# Reading a minibinder interface, substitution by substitution

Our target is a carbohydrate-binding domain-containing protein, or possibly one domain of it: MPLADTSALLYTKSMNNFKPLAEDRIAHYNCCKVGQKFSIDGNLDKPAWKGAEKSRRFVDLVTGEQAFLNTQMAALWDDEALYVAYWVEEPAVRASFTERDSLVWFDNDVETFFAGEDCYYEFEINAYGTVYEVFFIYQDALKKGSRFDVPQFDLHSRDVDVLSGFQDPTRFRKHPRGRRWAFMDFDFPGLKSAVKVDGKINDPSHVDKGWTVELAFPWEGFKILNPGKNFPPKEGDTLRGQFFRFEALHYHGKTITESVGWALNEHGVYDSHIPENFAYLHFSEKQ

Our starting design is a 65-residue minibinder: MSFPTAEEILLMLPAVKYQFGKSPKIQKAFLTYAIRQLEKKKRELGDDDDDDDDKLIAFLRSLLQ

Here is the predicted structure of the unmutated complex.
């Protein structure tokens, strides 16, 4: 989901339209351990992913209704990393941005989020393989003496933005609509990503099958997100994460719609930044 | 709320035909998606003056035939 300028909304009391998703609507994914090492090259036609459980088809981010293009994810893990895959059905694969830290959210993309108690991480990638990442810290968690009191999160020396939200101080610490520092130059340590297109990118005369995404998130990067959890995980451990796709339609070479958002489970509003509604990843040591 | 408006759905329909014209399965999936969005919006927002949404739902249903 693109970062929007929400500064004009800082003075608006919430209409209180947001309600947390019912617990039985939140998705659960069983993440099994992989026994053999494999390359991150975007090709999901390999033994590791053939053995993985594909998720349910993604649903509308707002309503939970069936999407009109299919997206599925899978996740695996080993002693080195959490691995994430996407299968993206797309008859008209498109991308515009090729430079790192460009406006990837204006392209069709997939997005992976991981939540901590007082922070969360956002990953986005388009069909060119162009990556965008942000680390978010709720403002009351970034203080002297906290684990965030390190050079990596220095407000004076980093490319930092503020994502605003509702002005209810009792809710803002745990709710993504609260104010957060957005660290725009954050890089997840050791991240690997790859995309494979099955078709002809940016060729509207060709009917494509879609594209695939293959990601590796080494365990080191989770330590700041989730202090006190095991990395690598142990049997039955959990992590909160969410998986999205954003799709804008075009007509004669022009994007003509706002993006529709699809996710592993709905959030009830058009907003991906709601850690309370993220899915549960359950880790299993069984291969 | 972020429900797609009837105007957005009407804009999407020719784009779906243009982009996915050789994919009848996807065109049917879009029609089903659009109808469900409009019906859910109507249930949850309770808009009594939504004759245009009702006409659009009927039109989209006719395209599923």
């Amino acid at each position: 989901m693109p970062l929007a300028d929400t500064s004009a909304l800082l003075y608006t009391k919430s209409m209180n339209n947001f309600k947390p998703l019912a617990e039985d609507r939140i998705a659960h994914y069983n993440c099994c351990k992989v026994g053999q090492k494999f390359s991150i090259d975007g090709n999901l036609d390999k033994p590791a992913w053939k053995g993985a459980e594909k998720s349910r088809r993604f649903v509308d981010l707002v309503t939970g209704e069936q999407a009109f293009l299919n997206t599925q994810m899978a996740a695996l893990w080993d002693d080195e990393a959490l691995y994430v895959a996407y299968w993206v059905e797309e008859p008209a694969v498109r991308a515009s941005f090729t430079e790192r830290d460009s406006l990837v959210w204006f392209d069709n993309d997939v997005e992976t989020f991981f939540a901590g108690e007082d922070c969360y991480y956002e990953f986005e990638i388009n069909a060119y393989g162009t990556v965008y990442e942000v680390f978010f810290i709720y403002q009351d968690a970034l203080k002297k003496g906290s684990r965030f009191d390190v050079p990596q999160f220095d407000l004076h020396s980093r490319d930092v933005d503020v994502l605003s939200g509702f002005q209810d101080p009792t809710r803002f610490r745990k709710h993504p609509r609260g104010r957060r520092w957005a660290f725009m130059d954050f890089d997840f340590p050791g991240l690997k990503s790859a995309v494979k297109v099955d078709g002809k990118i940016n060729d509207p005369s060709h009917v494509d099958k879609g594209w695939t995404v293959e990601l590796a998130f080494p365990w080191e990067g989770f330590k700041i997100l989730n202090p006190g959890k095991n990395f690598p995980p142990k049997e039955g451990d959990t992590l909160r994460g969410q998986f999205f796709r954003f799709e804008a339609l075009h007509y004669h070479g022009k994007t003509i719609t706002e993006s529709v958002g699809w996710a592993l489970n709905e959030h009830g509003v058009y907003d991906s930044h709601i850690p309370e509604n993220f899915a549960y990843l359950h880790f299993s040591e069984k291969q | 709320m972020s429900f797609p408006t009837a105007e957005e759905i009407l804009l999407m329909l020719p784009a779906v035909k243009y982009q996915f014209g050789k994919s009848p399965k996807i065109q049917k999936a879009f029609l089903t998606y659009a109808i469900r969005q409009l019906e859910k919006k109507k249930r949850e927002l309770g808009d009594d003056d939504d004759d245009d949404d009702d006409k659009l739902i009927a039109f989209l249903r006719s395209l599923l035939q």

Let's get our bearings at the site, which is built mostly from loops. The binder's first helix lies against the target's L249, H250, Y251, H252, I256 and T257. Its second helix runs from the target's P91 and L69, across F68, to a polar patch of D60, T63 and E65.

Every structure here, and every gain, loss or tie, is a computed estimate rather than a measurement. Each candidate is built from the best design so far, the incumbent, and compared with it.

## 1. Q37L

We begin in the binder's second helix, where Q37 rests against the target's T63 and hydrogen-bonds to it. Q37L is predicted to have essentially no effect on binding, so we keep the starting design.

Leucine gives up the hydrogen bond but touches the target's D60, T63 and E65. Elsewhere, the binder's Y33 gains a hydrogen bond to the target's W262, while its L11 loses touch with I256 and T257. The gains and losses may simply cancel.

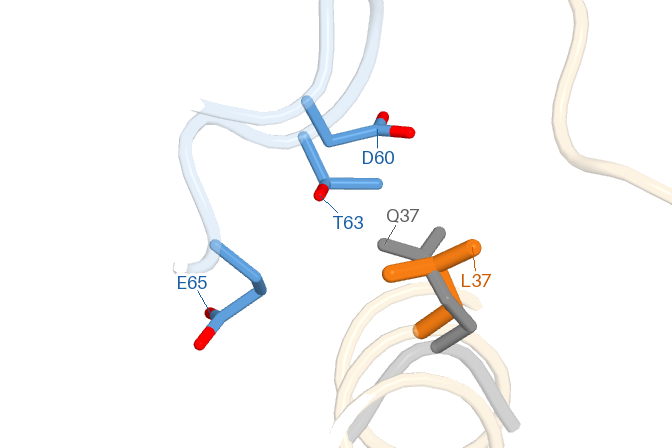
Q37L beside the target's D60, T63 and E65, with the old side chain in gray, the new one in orange and target residues in blue. Here and below, any dashes link polar atoms that lie close in one sampled model; the text counts only contacts that most of the models share.

## 2. Q19R

Over in the first helix, the binder's Q19 sits against the target's L249 and H250, with hydrogen bonding that includes the H250 backbone. The predicted affinity of the Q19R variant, set against the incumbent, comes out far behind.

There is no reliable placement of this candidate to inspect. Glutamine's neutral amide can both donate and accept hydrogen bonds, and a longer, charged arginine probably cannot reproduce its fit.

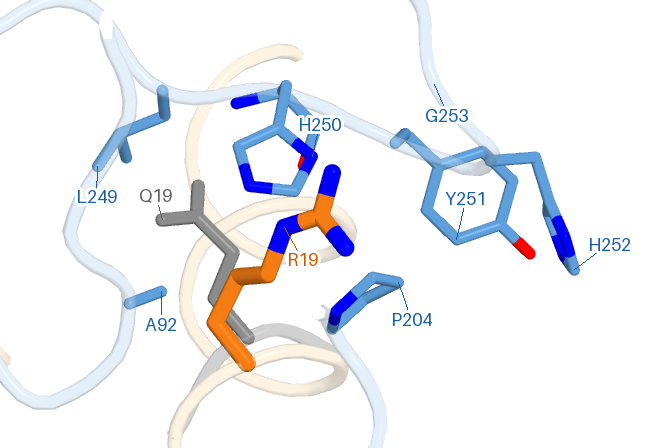
Q19R laid onto the incumbent's pose, near the target's A92, L249, H250 and Y251.

## 3. M1E

Now to the binder's very first residue, M1, which only grazes the target's G268. What M1E does, basically, is reduce predicted binding by a wide margin.

The complex becomes uncertain, and losing so faint a contact hardly explains that. The target's acidic D60 and D271 are nearby, so charge repulsion is one possibility.

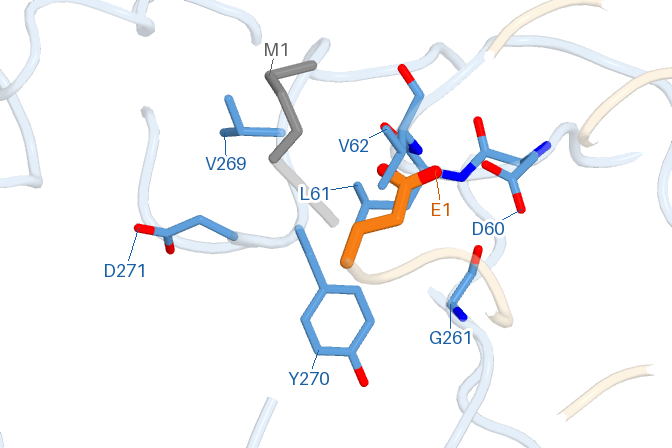
M1E laid onto the incumbent's pose, near the target's D60, V62, V269, Y270 and D271.

## 4. F3Y

In the same opening loop, the binder's F3 leans on the target's T63. F3Y, which adds a hydroxyl to the ring, has no appreciable effect on computed binding, and we leave it behind.

Tyrosine keeps the T63 contact, and the binder's L11 again slips away from the target's I256 and T257. Either ring seems to serve, with no evident partner for the hydroxyl.

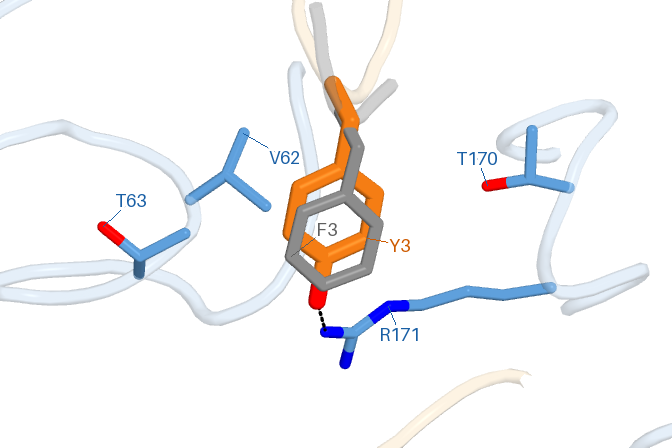
F3Y with the target's V62, T63, T170 and R171.

## 5. P14A

The binder's P14 lies within the first helix and just brushes the target's Y251. The modelled affinity of the P14A variant comes out ahead, making it our new incumbent.

Alanine settles against Y251, although the binder's L11 loses the target's I256 and T257, and its M12 loses F68. The gain may owe more to the backbone than to contacts: proline lacks the amide hydrogen that helical hydrogen bonding uses, whereas alanine is an excellent helix former.

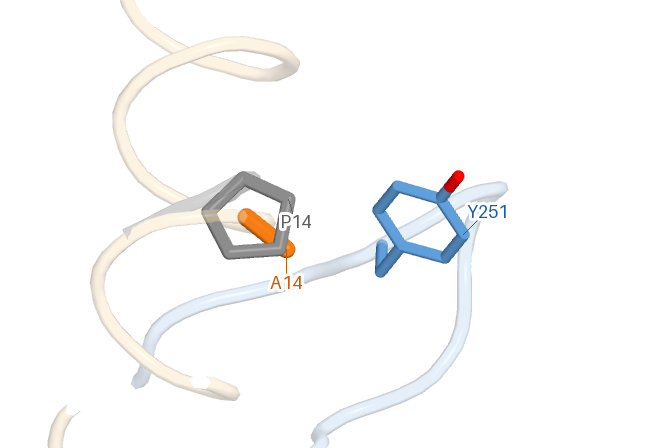
P14A next to the target's Y251.

## 6. V16P

Two residues along, the binder's V16 touches the target's L249. What V16P does, basically, is cut predicted binding sharply.

No dependable bound arrangement emerges. Think of the backbone again: a proline here probably distorts the helix that presents the binder's A15, Y18 and Q19 to the target.

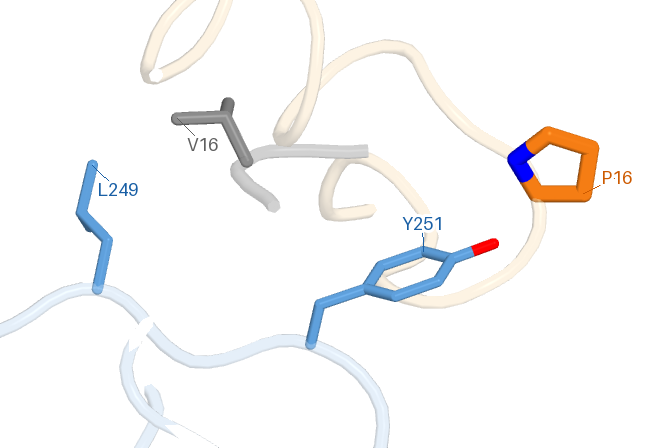
V16P laid onto the incumbent's pose, beside the target's L249 and Y251.

## 7. A15N

Next door, the binder's A15 puts its methyl group against the target's I256. A15N is predicted to weaken binding greatly.

We have no trustworthy contacts for the asparagine. It is both larger and more polar than alanine, so it may crowd this hydrophobic spot or bury an amide with nothing to bond to.

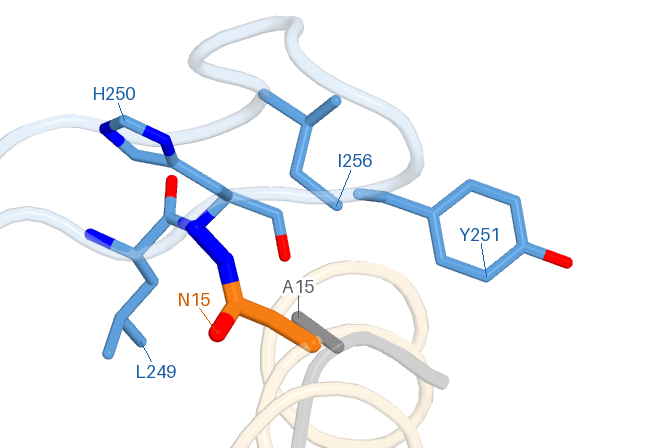
A15N among the target's L249, H250, Y251 and I256.

## 8. A29V

Back in the second helix, the binder's A29 lies against the target's F68. Set against the incumbent, the A29V variant comes out far behind in computed affinity.

Its position on the target is unclear, so we can only infer a cause. Valine branches at the beta carbon, right beside the backbone. That is awkward in a helix, and may be especially so with an aromatic ring pressed close.

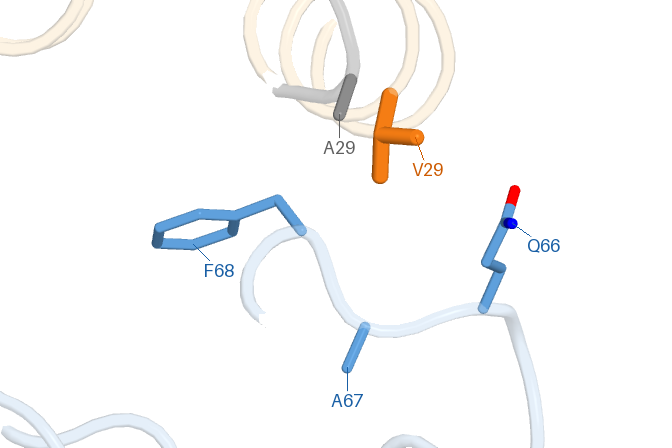
A29V with the target's Q66, A67 and F68.

## 9. F30V

The binder's F30 meets that same target residue, F68. What F30V does, basically, is take away much of the predicted binding.

Again the binder finds no convincing placement. Valine is hydrophobic, but it lacks phenylalanine's reach and broad face. The likely cost is a gap beside F68, and perhaps looser packing between the binder's own helices.

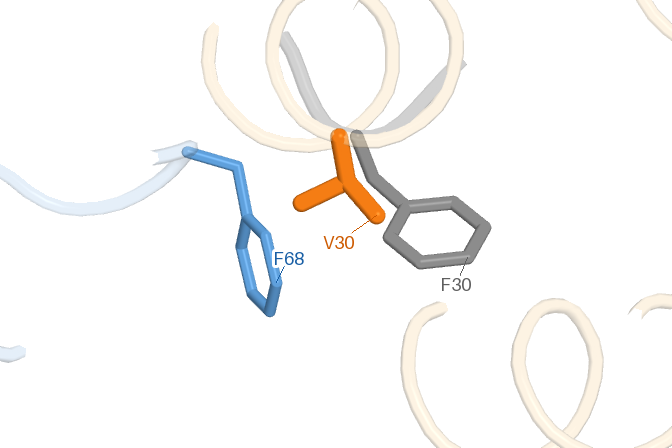
F30V laid onto the incumbent's pose, beside the target's F68.

## 10. I26M

A turn earlier in the helix, the binder's I26 contacts the target's L69. I26M weakens modelled binding substantially.

Yet methionine touches the target's L69, E89 and P91. The binder's M12 also reaches the target's V260, and its K40 hydrogen-bonds to the T63 backbone. These contacts don't explain the loss, though a flexible methionine may fit less firmly than a compact isoleucine. Notice that touching more of the target need not make a better design.

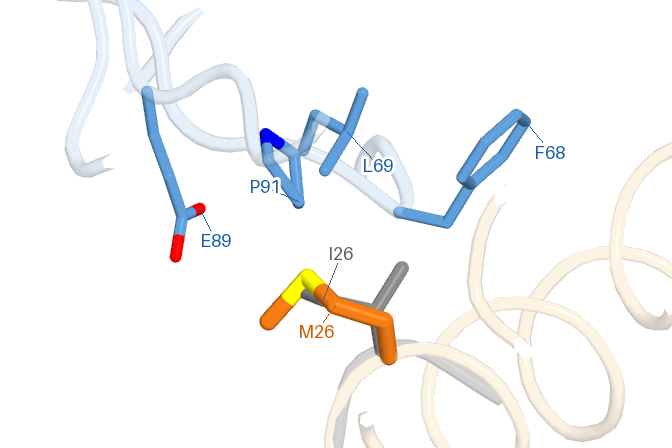
I26M with the target's F68, L69, E89 and P91.

## 11. A15S

We return to the binder's A15 and its contact with the target's I256, this time with serine. The predicted affinity of the A15S variant comes out behind the incumbent's, though less severely than with asparagine.

Serine touches the target's L249 and I256, and the binder's K25 forms a salt bridge with the target's E89. Still, a hydroxyl is probably unwelcome between hydrophobic side chains. Together, the two substitutions suggest that polarity costs something here and added bulk costs more.

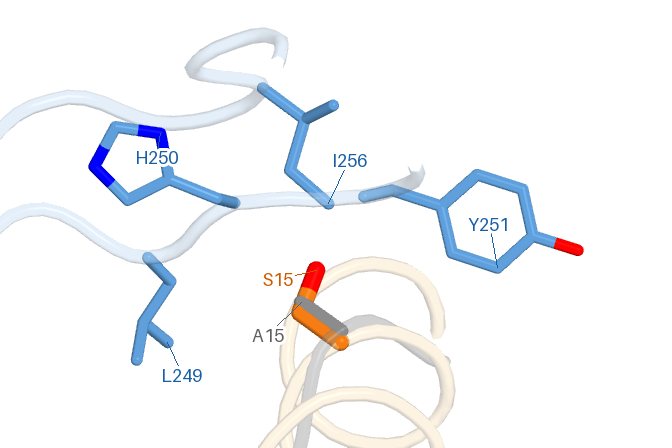
A15S among the target's L249, H250, Y251 and I256.

## 12. A29N

Here is another look at the binder's A29, which faces the target's F68. What A29N does, basically, is leave predicted binding as it was, so the incumbent stays.

Asparagine keeps the F68 contact, and the salt bridge from the binder's K25 to the target's E89 appears again. Size alone, then, is an unlikely explanation for the valine result. Asparagine branches farther from the backbone, which may let it turn aside.

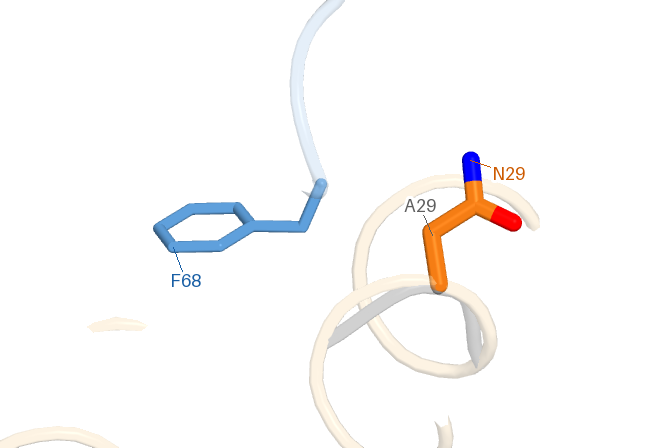
A29N against the target's F68.

## 13. M12I/F20Y

This candidate carries two substitutions in the first helix. The binder's M12 touches the target's L249, while its F20 lies against P91 and L249. M12I/F20Y is predicted to weaken binding severely.

Neither new side chain can be placed with confidence. Isoleucine brings beta branching and a shorter reach, while tyrosine brings a hydroxyl that needs room and a partner. From this candidate alone, we can't say which matters.

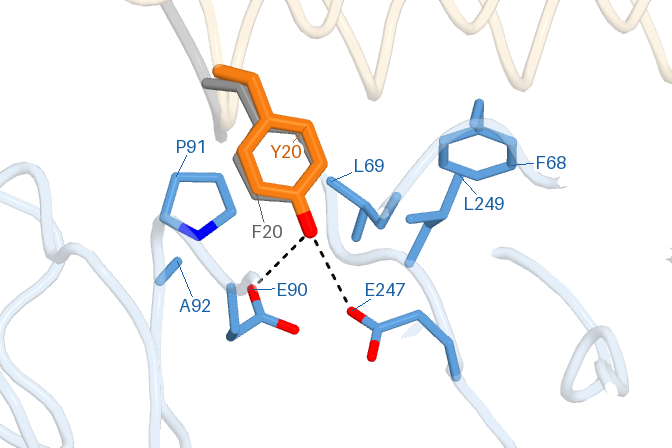
The F20Y substitution of M12I/F20Y, with the target's L69, E90, P91 and L249.

## 14. F20Y/Q37N

Now the binder's F20, on the target's P91 and L249, changes together with its Q37, which hydrogen-bonds to the target's T63. The computed affinity of the F20Y/Q37N variant comes out ahead, and both substitutions join P14A in the incumbent.

Tyrosine preserves the ring's packing and adds a hydrogen bond to the target's E90, while the shorter asparagine keeps the bond to T63. The binder's Y18 also hydrogen-bonds to the target's H252, its Q19 reaches A92, and its M12 reaches V260.

The E90 bond is an attractive explanation, but neither substitution is tested alone, so the credit belongs to the pair. Since tyrosine can be accommodated here, suspicion for the previous loss shifts toward M12I.

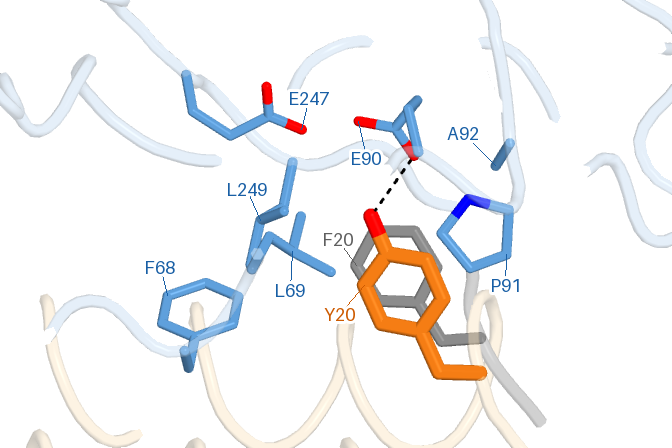
The F20Y substitution of F20Y/Q37N, with the target's L69, E90, P91 and L249.

## 15. P4F

In the binder's opening loop, P4 makes no lasting contact with the target. What P4F does, basically, is boost predicted binding, and it is carried forward.

Phenylalanine lands on the target's V260. The binder's S2 now touches the target's V269 and hydrogen-bonds to the Y270 backbone, and its V16 meets F68. In exchange, the binder's M12 lets go of V260 and its Q19 of L249. Plausibly, the ring covers a hydrophobic patch while removing proline frees the loop to settle against the target.

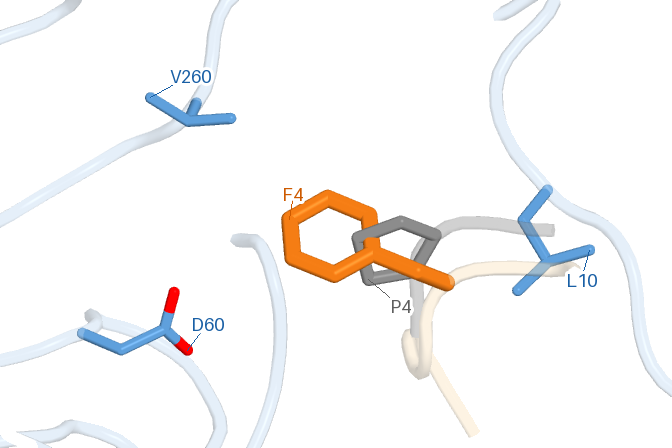
P4F with the target's L10, D60 and V260.

## What the predictions favor

The best design overall carries P4F, P14A, F20Y and Q37N. Its modelled interface is confident, and it is predicted to bind far better than the start.

Here is its sequence: MSFFTAEEILLMLAAVKYQYGKSPKIQKAFLTYAIRNLEKKKRELGDDDDDDDDKLIAFLRSLLQ

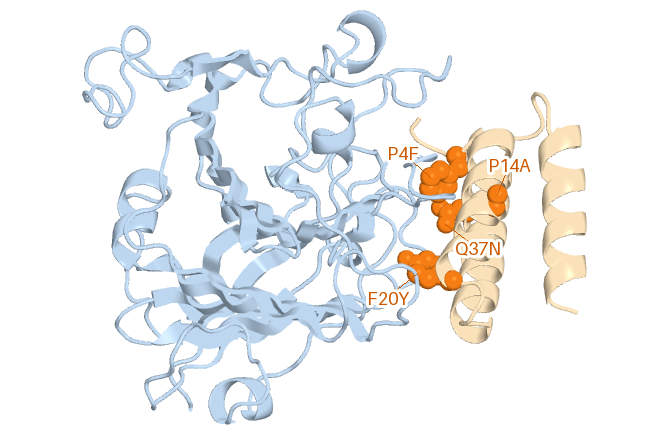
The whole final complex, with the target in pale blue, the binder in pale orange and the side chains that differ from the start as orange spheres.

So what does this target want? The predictions favor hydrophobic side chains of the right shape at the center. On the binder, that means a small alanine at 15 against the target's L249 and I256, isoleucine at 26 against L69 and P91, and a full aromatic ring at 30 against F68. Methionine at 12, facing the target's L249 and T257, looks worth keeping, though the evidence is indirect. Phenylalanine at 4 extends the interface to V260.

Around that center, they favor well-placed polar groups: the binder's Q19 bonding to the target's H250 backbone and, as a pair, Y20 to E90 and N37 to T63. The binder's Y18, on the target's Y251 and H252, and Y33, bonding to D60 and W262, also contribute contacts but are never varied. There is some latitude for tyrosine at binder position 3, asparagine at 29 and leucine at 37.

Finally, the predictions argue against proline at binder positions 14 and 16, polar side chains at 15, valine at 29 or 30, methionine at 26, arginine at 19 and glutamate at 1.